A nanobody against an Acinetobacter DUF1330 protein

A phenylalanine on a helix of the target offers a broad aromatic face to an approaching binder. The site around it includes a methionine, several polar side chains, and a strand that runs into a loop with two glycines. The target is a DUF1330 domain-containing protein from Acinetobacter, and the binder is a nanobody.

Target sequence, possibly a single domain: MSAYWVAHVNIKNKEKFTEYMNLAFKIVDKYHGKILVCGGTSESLEGHQFQQHVIIEFENLHAARTCYFSQDYQQAKTVRENAAEVMVNLLESL

Starting nanobody: QVQLVESGGGSVQAGGSLRLSCAASGSTEYVQIYGWFRQAPGKEREGVAALRTARGSTYYADSVKGRFTVSLDNAKNTVYLQMNSLKPEDTALYYCAALLMLVRDYFRPDEYDYWGQGTQVTVSA

Predicted structure:
Amino acid sequence: MSAYWVAHVNIKNKEKFTEYMNLAFKIVDKYHGKILVCGGTSESLEGHQFQQHVIIEFENLHAARTCYFSQDYQQAKTVRENAAEVMVNLLESL
Amino acid sequence: QVQLVESGGGSVQAGGSLRLSCAASGSTEYVQIYGWFRQAPGKEREGVAALRTARGSTYYADSVKGRFTVSLDNAKNTVYLQMNSLKPEDTALYYCAALLMLVRDYFRPDEYDYWGQGTQVTVSA
């Protein structure tokens, strides 16, 4: 069963968020994540409004968790603290 | 980190053609969109053309449709803007820009992550 890293982002500091993205893309690639959605046209229909959305596919939930809780990802995460409002969920496929 | 260096600007008479180049270096594999922008004296920077790297889709401002073509040479990591049927109104400083994340509007300058220094295009009547 595949797993999905689903992120929602409201950017507050573009420069810092770009720095985070540079680190994060390399880390996701290292852990074999496949980016399916990275921004683009979206429509916020209900609930809290987010400007950008990201979906990354992993082989399974364990792989997605390994990427998120890795030392290098957790270090990259500190770069985006206070630079964006971010909600991240890991989801398992049917 | 992505670095962008434009070249190919110059002076040309109305009706002429120019090809701008934007050499991209660094972590270019993560670039989702390359954009071309221009800024005429006394005006705000405006989007001209954009290219999605993954699908090769291209987008153009209405003022340049049919006259300008954006393309990417992956082997050289170079983005081109072919400008045909140039008009005096096309006179501007032309910028290449790169985007790491897709956005709703490819022609908004504040969405782009990296910028080149610009190359001047001057079209005389």

All structures and effects on binding described here are computed, not measured. Residues are numbered sequentially along each chain, without an antibody numbering scheme. The starting nanobody, which contacts the target mainly through its CDR3 loop, is the current lead as we begin.

What happens when the binder's Leu100 goes to Val, Leu102 to Phe and Tyr114 to Phe? In this CDR3 trio, Leu100 rests on target Met21 and Phe25, Leu102 hydrogen-bonds backbone to backbone with Cys38 and Gly40, and Tyr114 touches Thr18 and bonds to Asn22. The combination is computed to be strongly unfavorable, with no reliable pose. Shorter reach at 100, bulk at 102 or the missing hydroxyl at 114 could each be responsible.

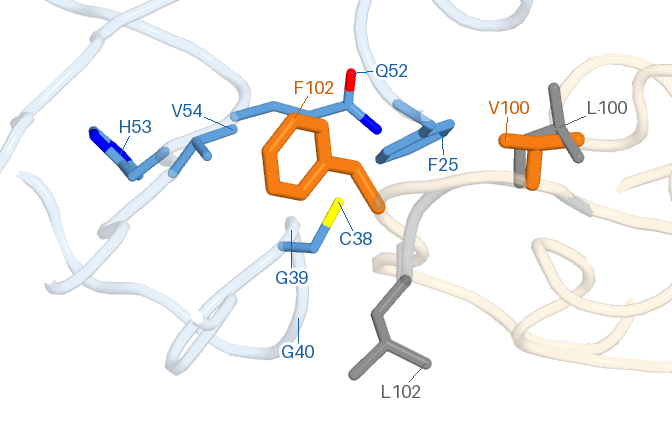
Leu102 to Phe and Leu100 to Val overlaid on the earlier pose near target Phe25, Cys38 and Gly40, with old side chains gray, new ones orange and target residues blue. These views use one predicted model apiece and draw its polar contacts as dashes; the text follows the consensus of the predictions, so the two can differ.

How does Tyr114 to Lys fare? The binder's tyrosine lies against target Thr18 and hydrogen-bonds to Asn22. The change is computed to be highly unfavorable, and the complex cannot be placed with confidence. A flexible, charged chain probably cannot replace a flat ring with a hydroxyl at its tip.

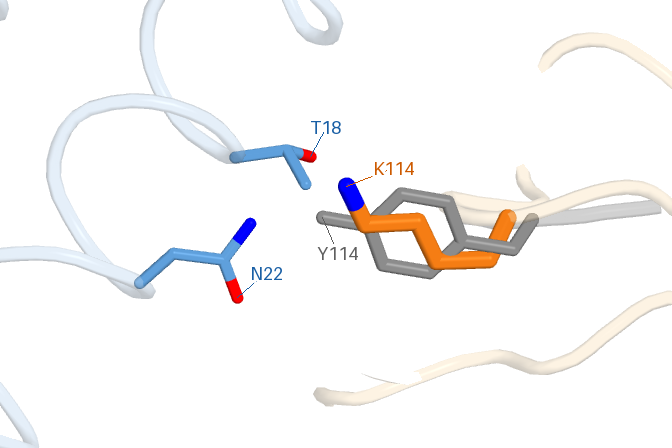
Tyr114 to Lys, with target Thr18 and Asn22.

What about Leu102 to Gly? This binder leucine leans on target Gly40, while its backbone pairs with Cys38 and Gly40. The computed effect is neutral, so leucine stays. Gly102 and the binder's Val103 now bond to the backbone of Gly39, and Met101 reaches target Phe17. Backbone pairing seems to matter more here than the side chain.

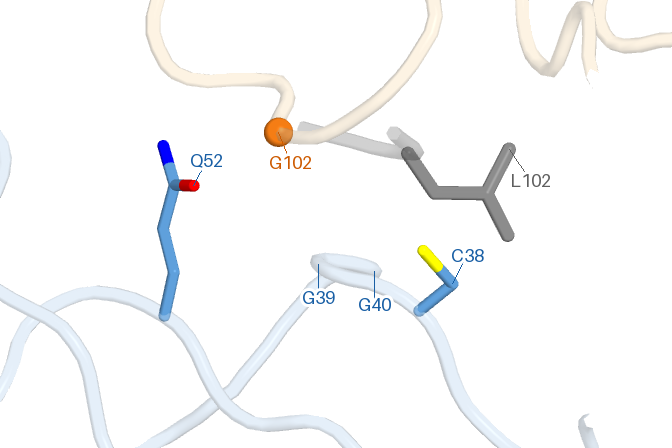
Leu102 to Gly, with target Cys38, Gly39, Gly40 and Gln52.

What does Tyr30 to Trp do in CDR1? The binder's ring sits against target Phe25. The swap is computed to make little difference and is not kept. Tryptophan touches Asp29 and Ile35 as well as Phe25, and the binder's Arg104 gains a bond to the Ser42 backbone, but the added contacts bring no predicted benefit.

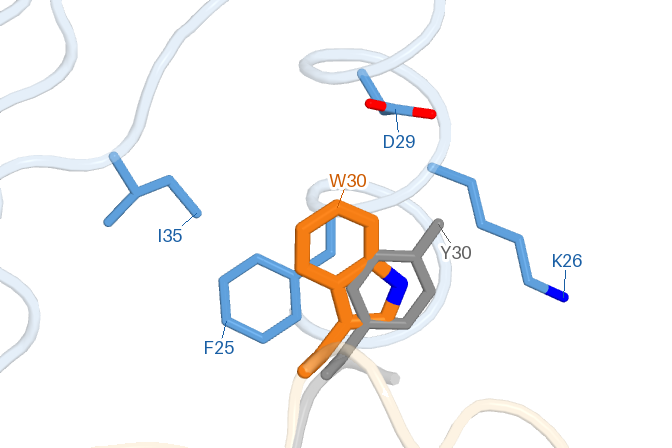
Tyr30 to Trp, with target Phe25, Lys26, Asp29 and Ile35.

What follows from Asp113 to Gly? This CDR3 aspartate forms a salt bridge with target Lys14, and both touches and hydrogen-bonds to Thr18. The result is computed to be very unfavorable, leaving the pose uncertain. Glycine removes every side-chain interaction and may also loosen the loop.

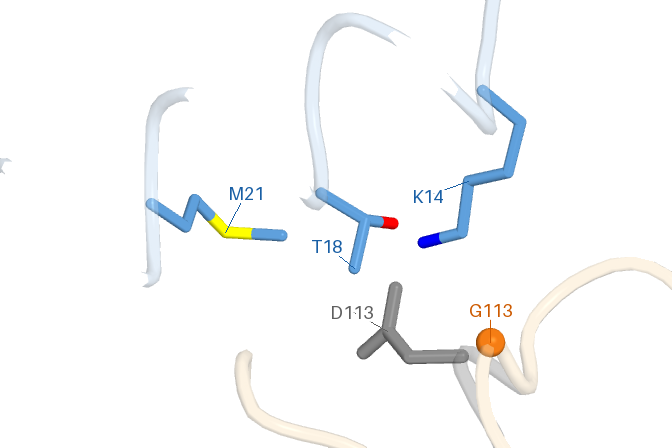
Asp113 to Gly overlaid on the earlier pose, with target Lys14, Thr18 and Met21.

How do Leu100 to Val, Glu111 to Tyr and Asp113 to Thr act together? The binder's Leu100 covers target Met21 and Phe25, Glu111 makes a backbone hydrogen bond to Lys14, and Asp113 engages Lys14 and Thr18. This design is computed to be strongly unfavorable and has no dependable pose. Valine and threonine branch close to the backbone and may fit poorly, though no mutation is tested alone.

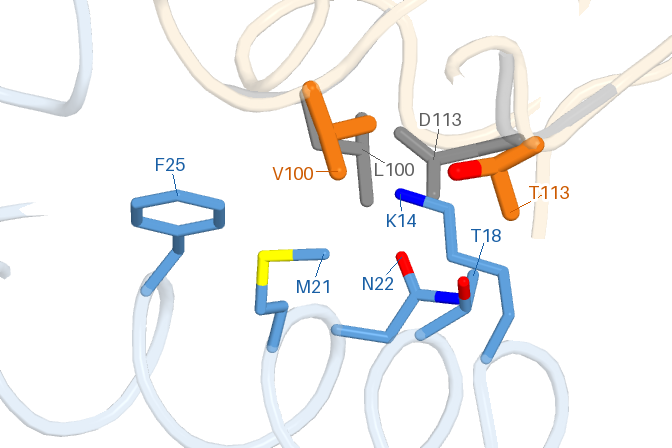
Leu100 to Val and Asp113 to Thr overlaid on the earlier pose, with target Lys14, Thr18, Met21 and Phe25.

What of Ser57 to Thr, Met101 to Phe and Arg104 to Ser? The binder's Ser57, in CDR2, has no lasting contact, Arg104 grazes target Ser42, and Met101 nestles among Met21, Cys38, Gly39 and Gln52. The set is computed to be unfavorable, and its pose is unresolved. A rigid ring in methionine's place is a plausible cause, but the other mutations may contribute.

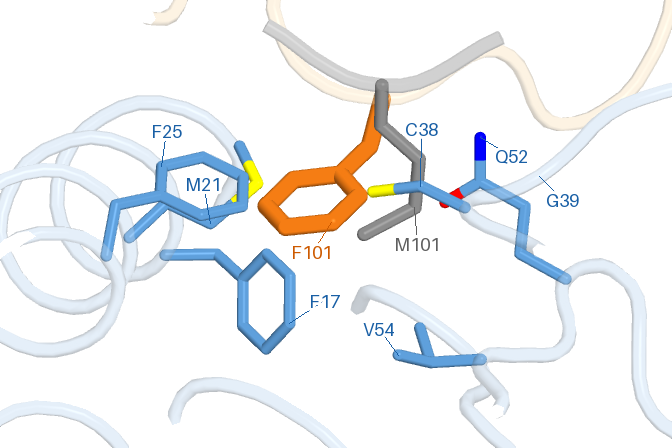
Met101 to Phe overlaid on the earlier pose, with target Met21, Cys38, Gly39 and Gln52.

And Met101 to Arg with Val103 to Ser and Arg104 to Ser? Next to the binder's well-packed Met101, Val103 only brushes target Gly40 and Gln52, and Arg104 brushes Ser42. The outcome is computed to be highly unfavorable, with no trustworthy placement. Putting a charge against Met21 and Cys38 could be costly, although the serines may share the blame.

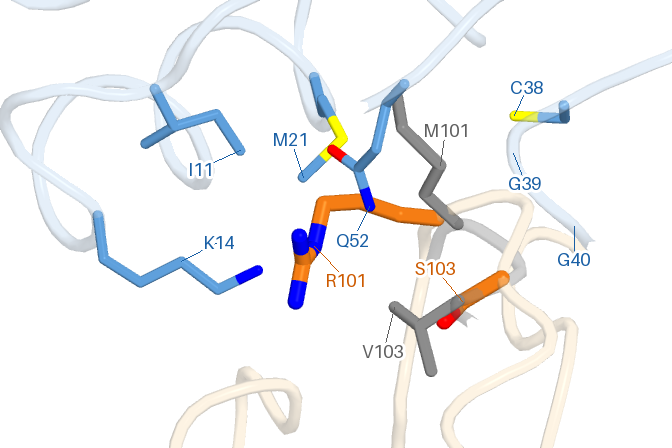
Met101 to Arg and Val103 to Ser overlaid on the earlier pose, with target Met21, Cys38, Gly40 and Gln52.

Where does Tyr30 to Phe lead? The binder's tyrosine contacts target Phe25, and the mutation removes only its hydroxyl. It is computed to be neutral, and tyrosine remains. Phenylalanine touches Phe25, Lys26 and Asp29. Since three aromatics perform alike, a ring appears sufficient here.

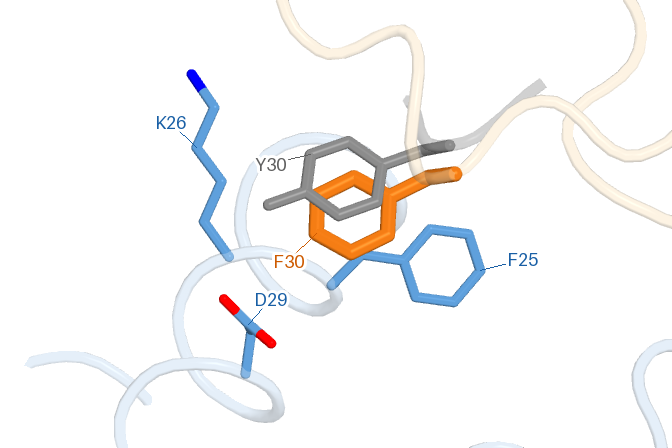
Tyr30 to Phe, with target Phe25, Lys26 and Asp29.

What does Asp113 to Asn bring? The binder's aspartate pairs with the charge of target Lys14 and bonds to Thr18. This mutation is computed to be favorable, and the design becomes the current lead. The salt bridge disappears, but Asn113 keeps both interactions with Thr18, and the binder's Asp110 gains a backbone bond to Lys14. Read alongside glycine, this suggests that the fit to Thr18 matters more than the charge.

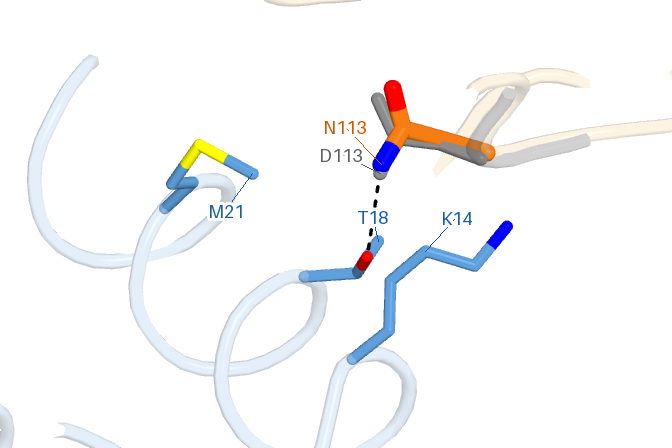
Asp113 to Asn, with target Lys14, Thr18 and Met21.

How does Glu111 to Gln compare? In the current lead, this binder glutamate only skims target Lys14. The change is computed to be unfavorable. Glutamine makes no persistent contact, although the binder's Leu102 gains a backbone bond to target Gln52. The contacts explain little, but a negative charge near Lys14 may help from a distance.

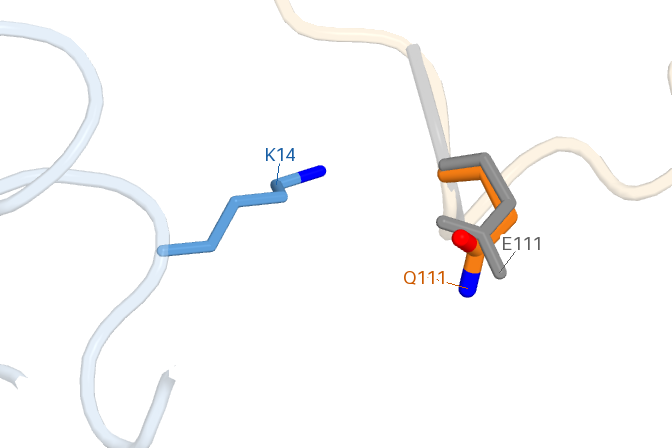
Glu111 to Gln, with target Lys14.

What comes of Gln32 to Arg? This CDR1 glutamine has no stable contact with the target. Arginine is computed to be favorable and joins Asn113 in the current lead. It lies against target Cys38, while the binder's Met101 loses contact with Gly39. The longer side chain probably helps by covering more of the target's strand.

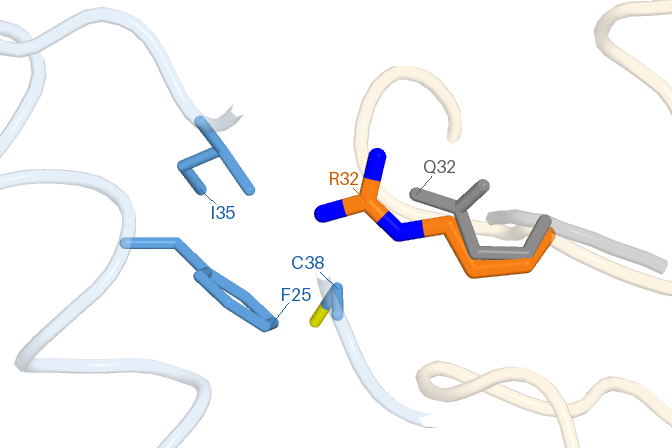
Gln32 to Arg, with target Phe25, Ile35 and Cys38.

What is the effect of Ser27 to Leu, Tyr112 to Glu and Tyr114 to Pro? The binder's Ser27 lightly touches target Lys26, Tyr112 makes a backbone bond to Lys14, and Tyr114 meets Thr18 and Asn22. Together they are computed to be very unfavorable, and no clear pose emerges. Losing Tyr114 is a likely contributor, given the earlier lysine result, and proline also restricts the backbone.

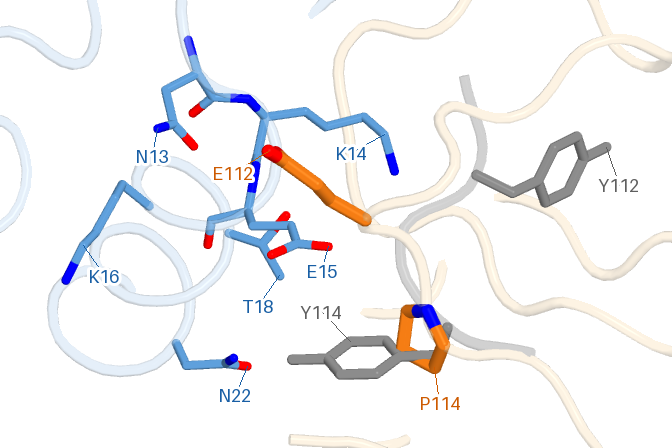
Tyr112 to Glu and Tyr114 to Pro overlaid on the earlier pose, with target Lys14, Thr18 and Asn22.

How about Arg104 to Lys? In the current lead, this binder arginine makes no regular contact with the target. The exchange is computed to be neutral and is not adopted. Lysine keeps the charge and also stays clear of the target, which fits the lack of change.

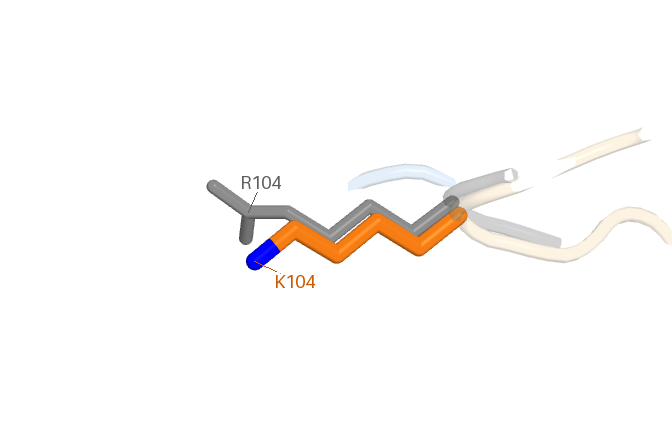
Arg104 to Lys, with no target residue close enough to be drawn.

What results from Tyr30 to Arg, Met101 to Ile and Glu111 to Trp? The binder's Tyr30 now touches target Phe25, Lys26 and Asp29, bonding to the last. Met101 contacts Met21, Cys38 and Gln52, and Glu111 grazes Lys14. The trio is computed to be strongly unfavorable, without a credible pose. An aromatic ring, an unbranched chain and a negative charge all go at once, so the cause is unclear.

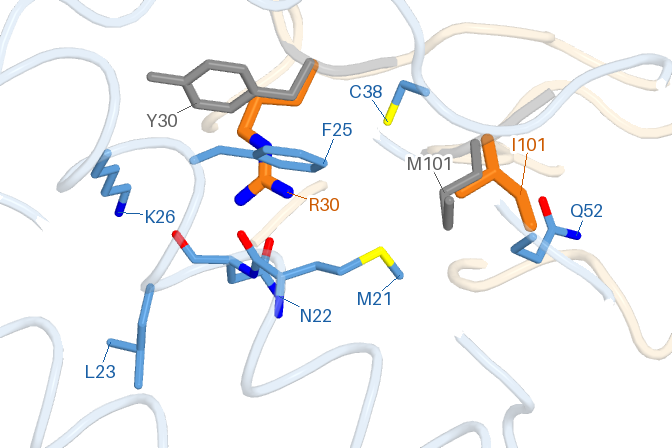
Met101 to Ile and Tyr30 to Arg overlaid on the earlier pose, with target Met21, Phe25, Lys26 and Cys38.

What do Leu99 to Ala, Arg104 to Lys and Pro109 to Glu do together? None of these CDR3 residues holds a consistent contact with the target. The combination is computed to be favorable, and all three enter the current lead. Lys104 hydrogen-bonds to target Ser42, Glu109 just reaches Lys14, and Ala99 makes no lasting contact. The binder's Met101 regains its contact with Gly39 as Leu102 loses its own. Because Lys104 alone was neutral, the gain seems to need one or both partners, perhaps through a reshaped loop.

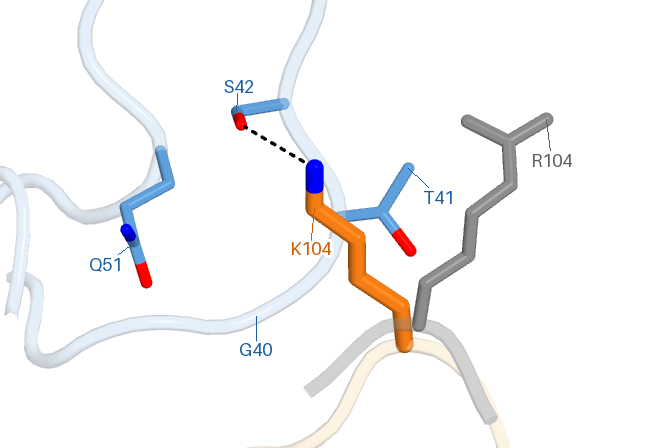
Arg104 to Lys, with target Gly40, Thr41, Ser42 and Gln51.

What does Met101 to Leu change? The binder's methionine fits against target Met21, Cys38, Gly39 and Gln52. Leucine is computed to be unfavorable, so methionine stays. It touches the same four residues, but the binder's Arg32 loses contact with Cys38. A branched side chain may suit this space less well than a slender, flexible one.

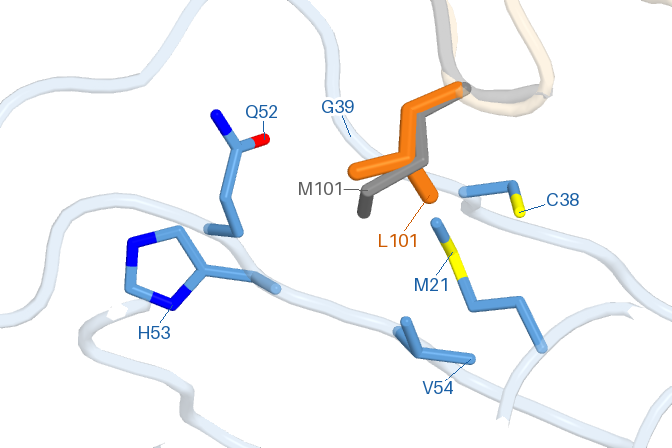
Met101 to Leu, with target Met21, Cys38, Gly39 and Gln52.

The best design overall carries Gln32 to Arg, Leu99 to Ala, Arg104 to Lys, Pro109 to Glu and Asp113 to Asn. It is computed to be far more favorable than the start, with a confidently predicted interface.

Final nanobody: QVQLVESGGGSVQAGGSLRLSCAASGSTEYVRIYGWFRQAPGKEREGVAALRTARGSTYYADSVKGRFTVSLDNAKNTVYLQMNSLKPEDTALYYCAAALMLVKDYFREDEYNYWGQGTQVTVSA

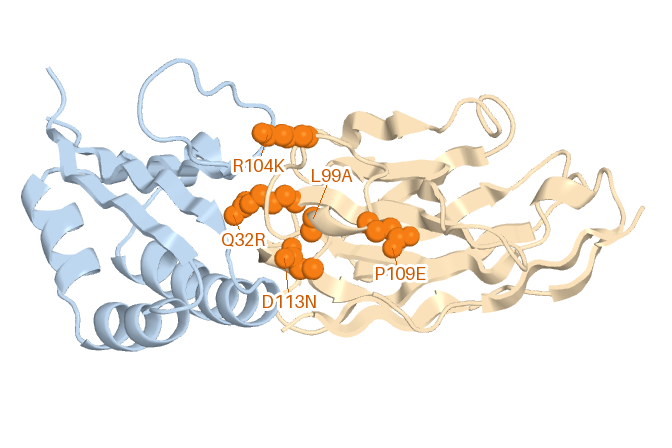
The whole final complex, with the target pale blue, the binder pale orange and side chains that differ from the start as orange spheres.

Along the target's helical face, the predictions favor an aromatic ring at binder position 30 against Phe25, a neutral asparagine at 113 against Thr18, and tyrosine at 114 spanning Thr18 and Asn22. Leu100 covers Met21 and Phe25, though it is never varied alone. Near the target's Lys14, they favor keeping Glu111.

At the target's strand and glycine loop, they favor methionine at binder position 101, arginine at 32 reaching Cys38, and backbone pairing at 102, where the side chain appears dispensable. Lys104 beside Ser42 is supported only as part of a set with Ala99 and Glu109. The predictions argue most strongly against glycine at 113 and lysine at 114, and also against leucine at 101 and glutamine at 111.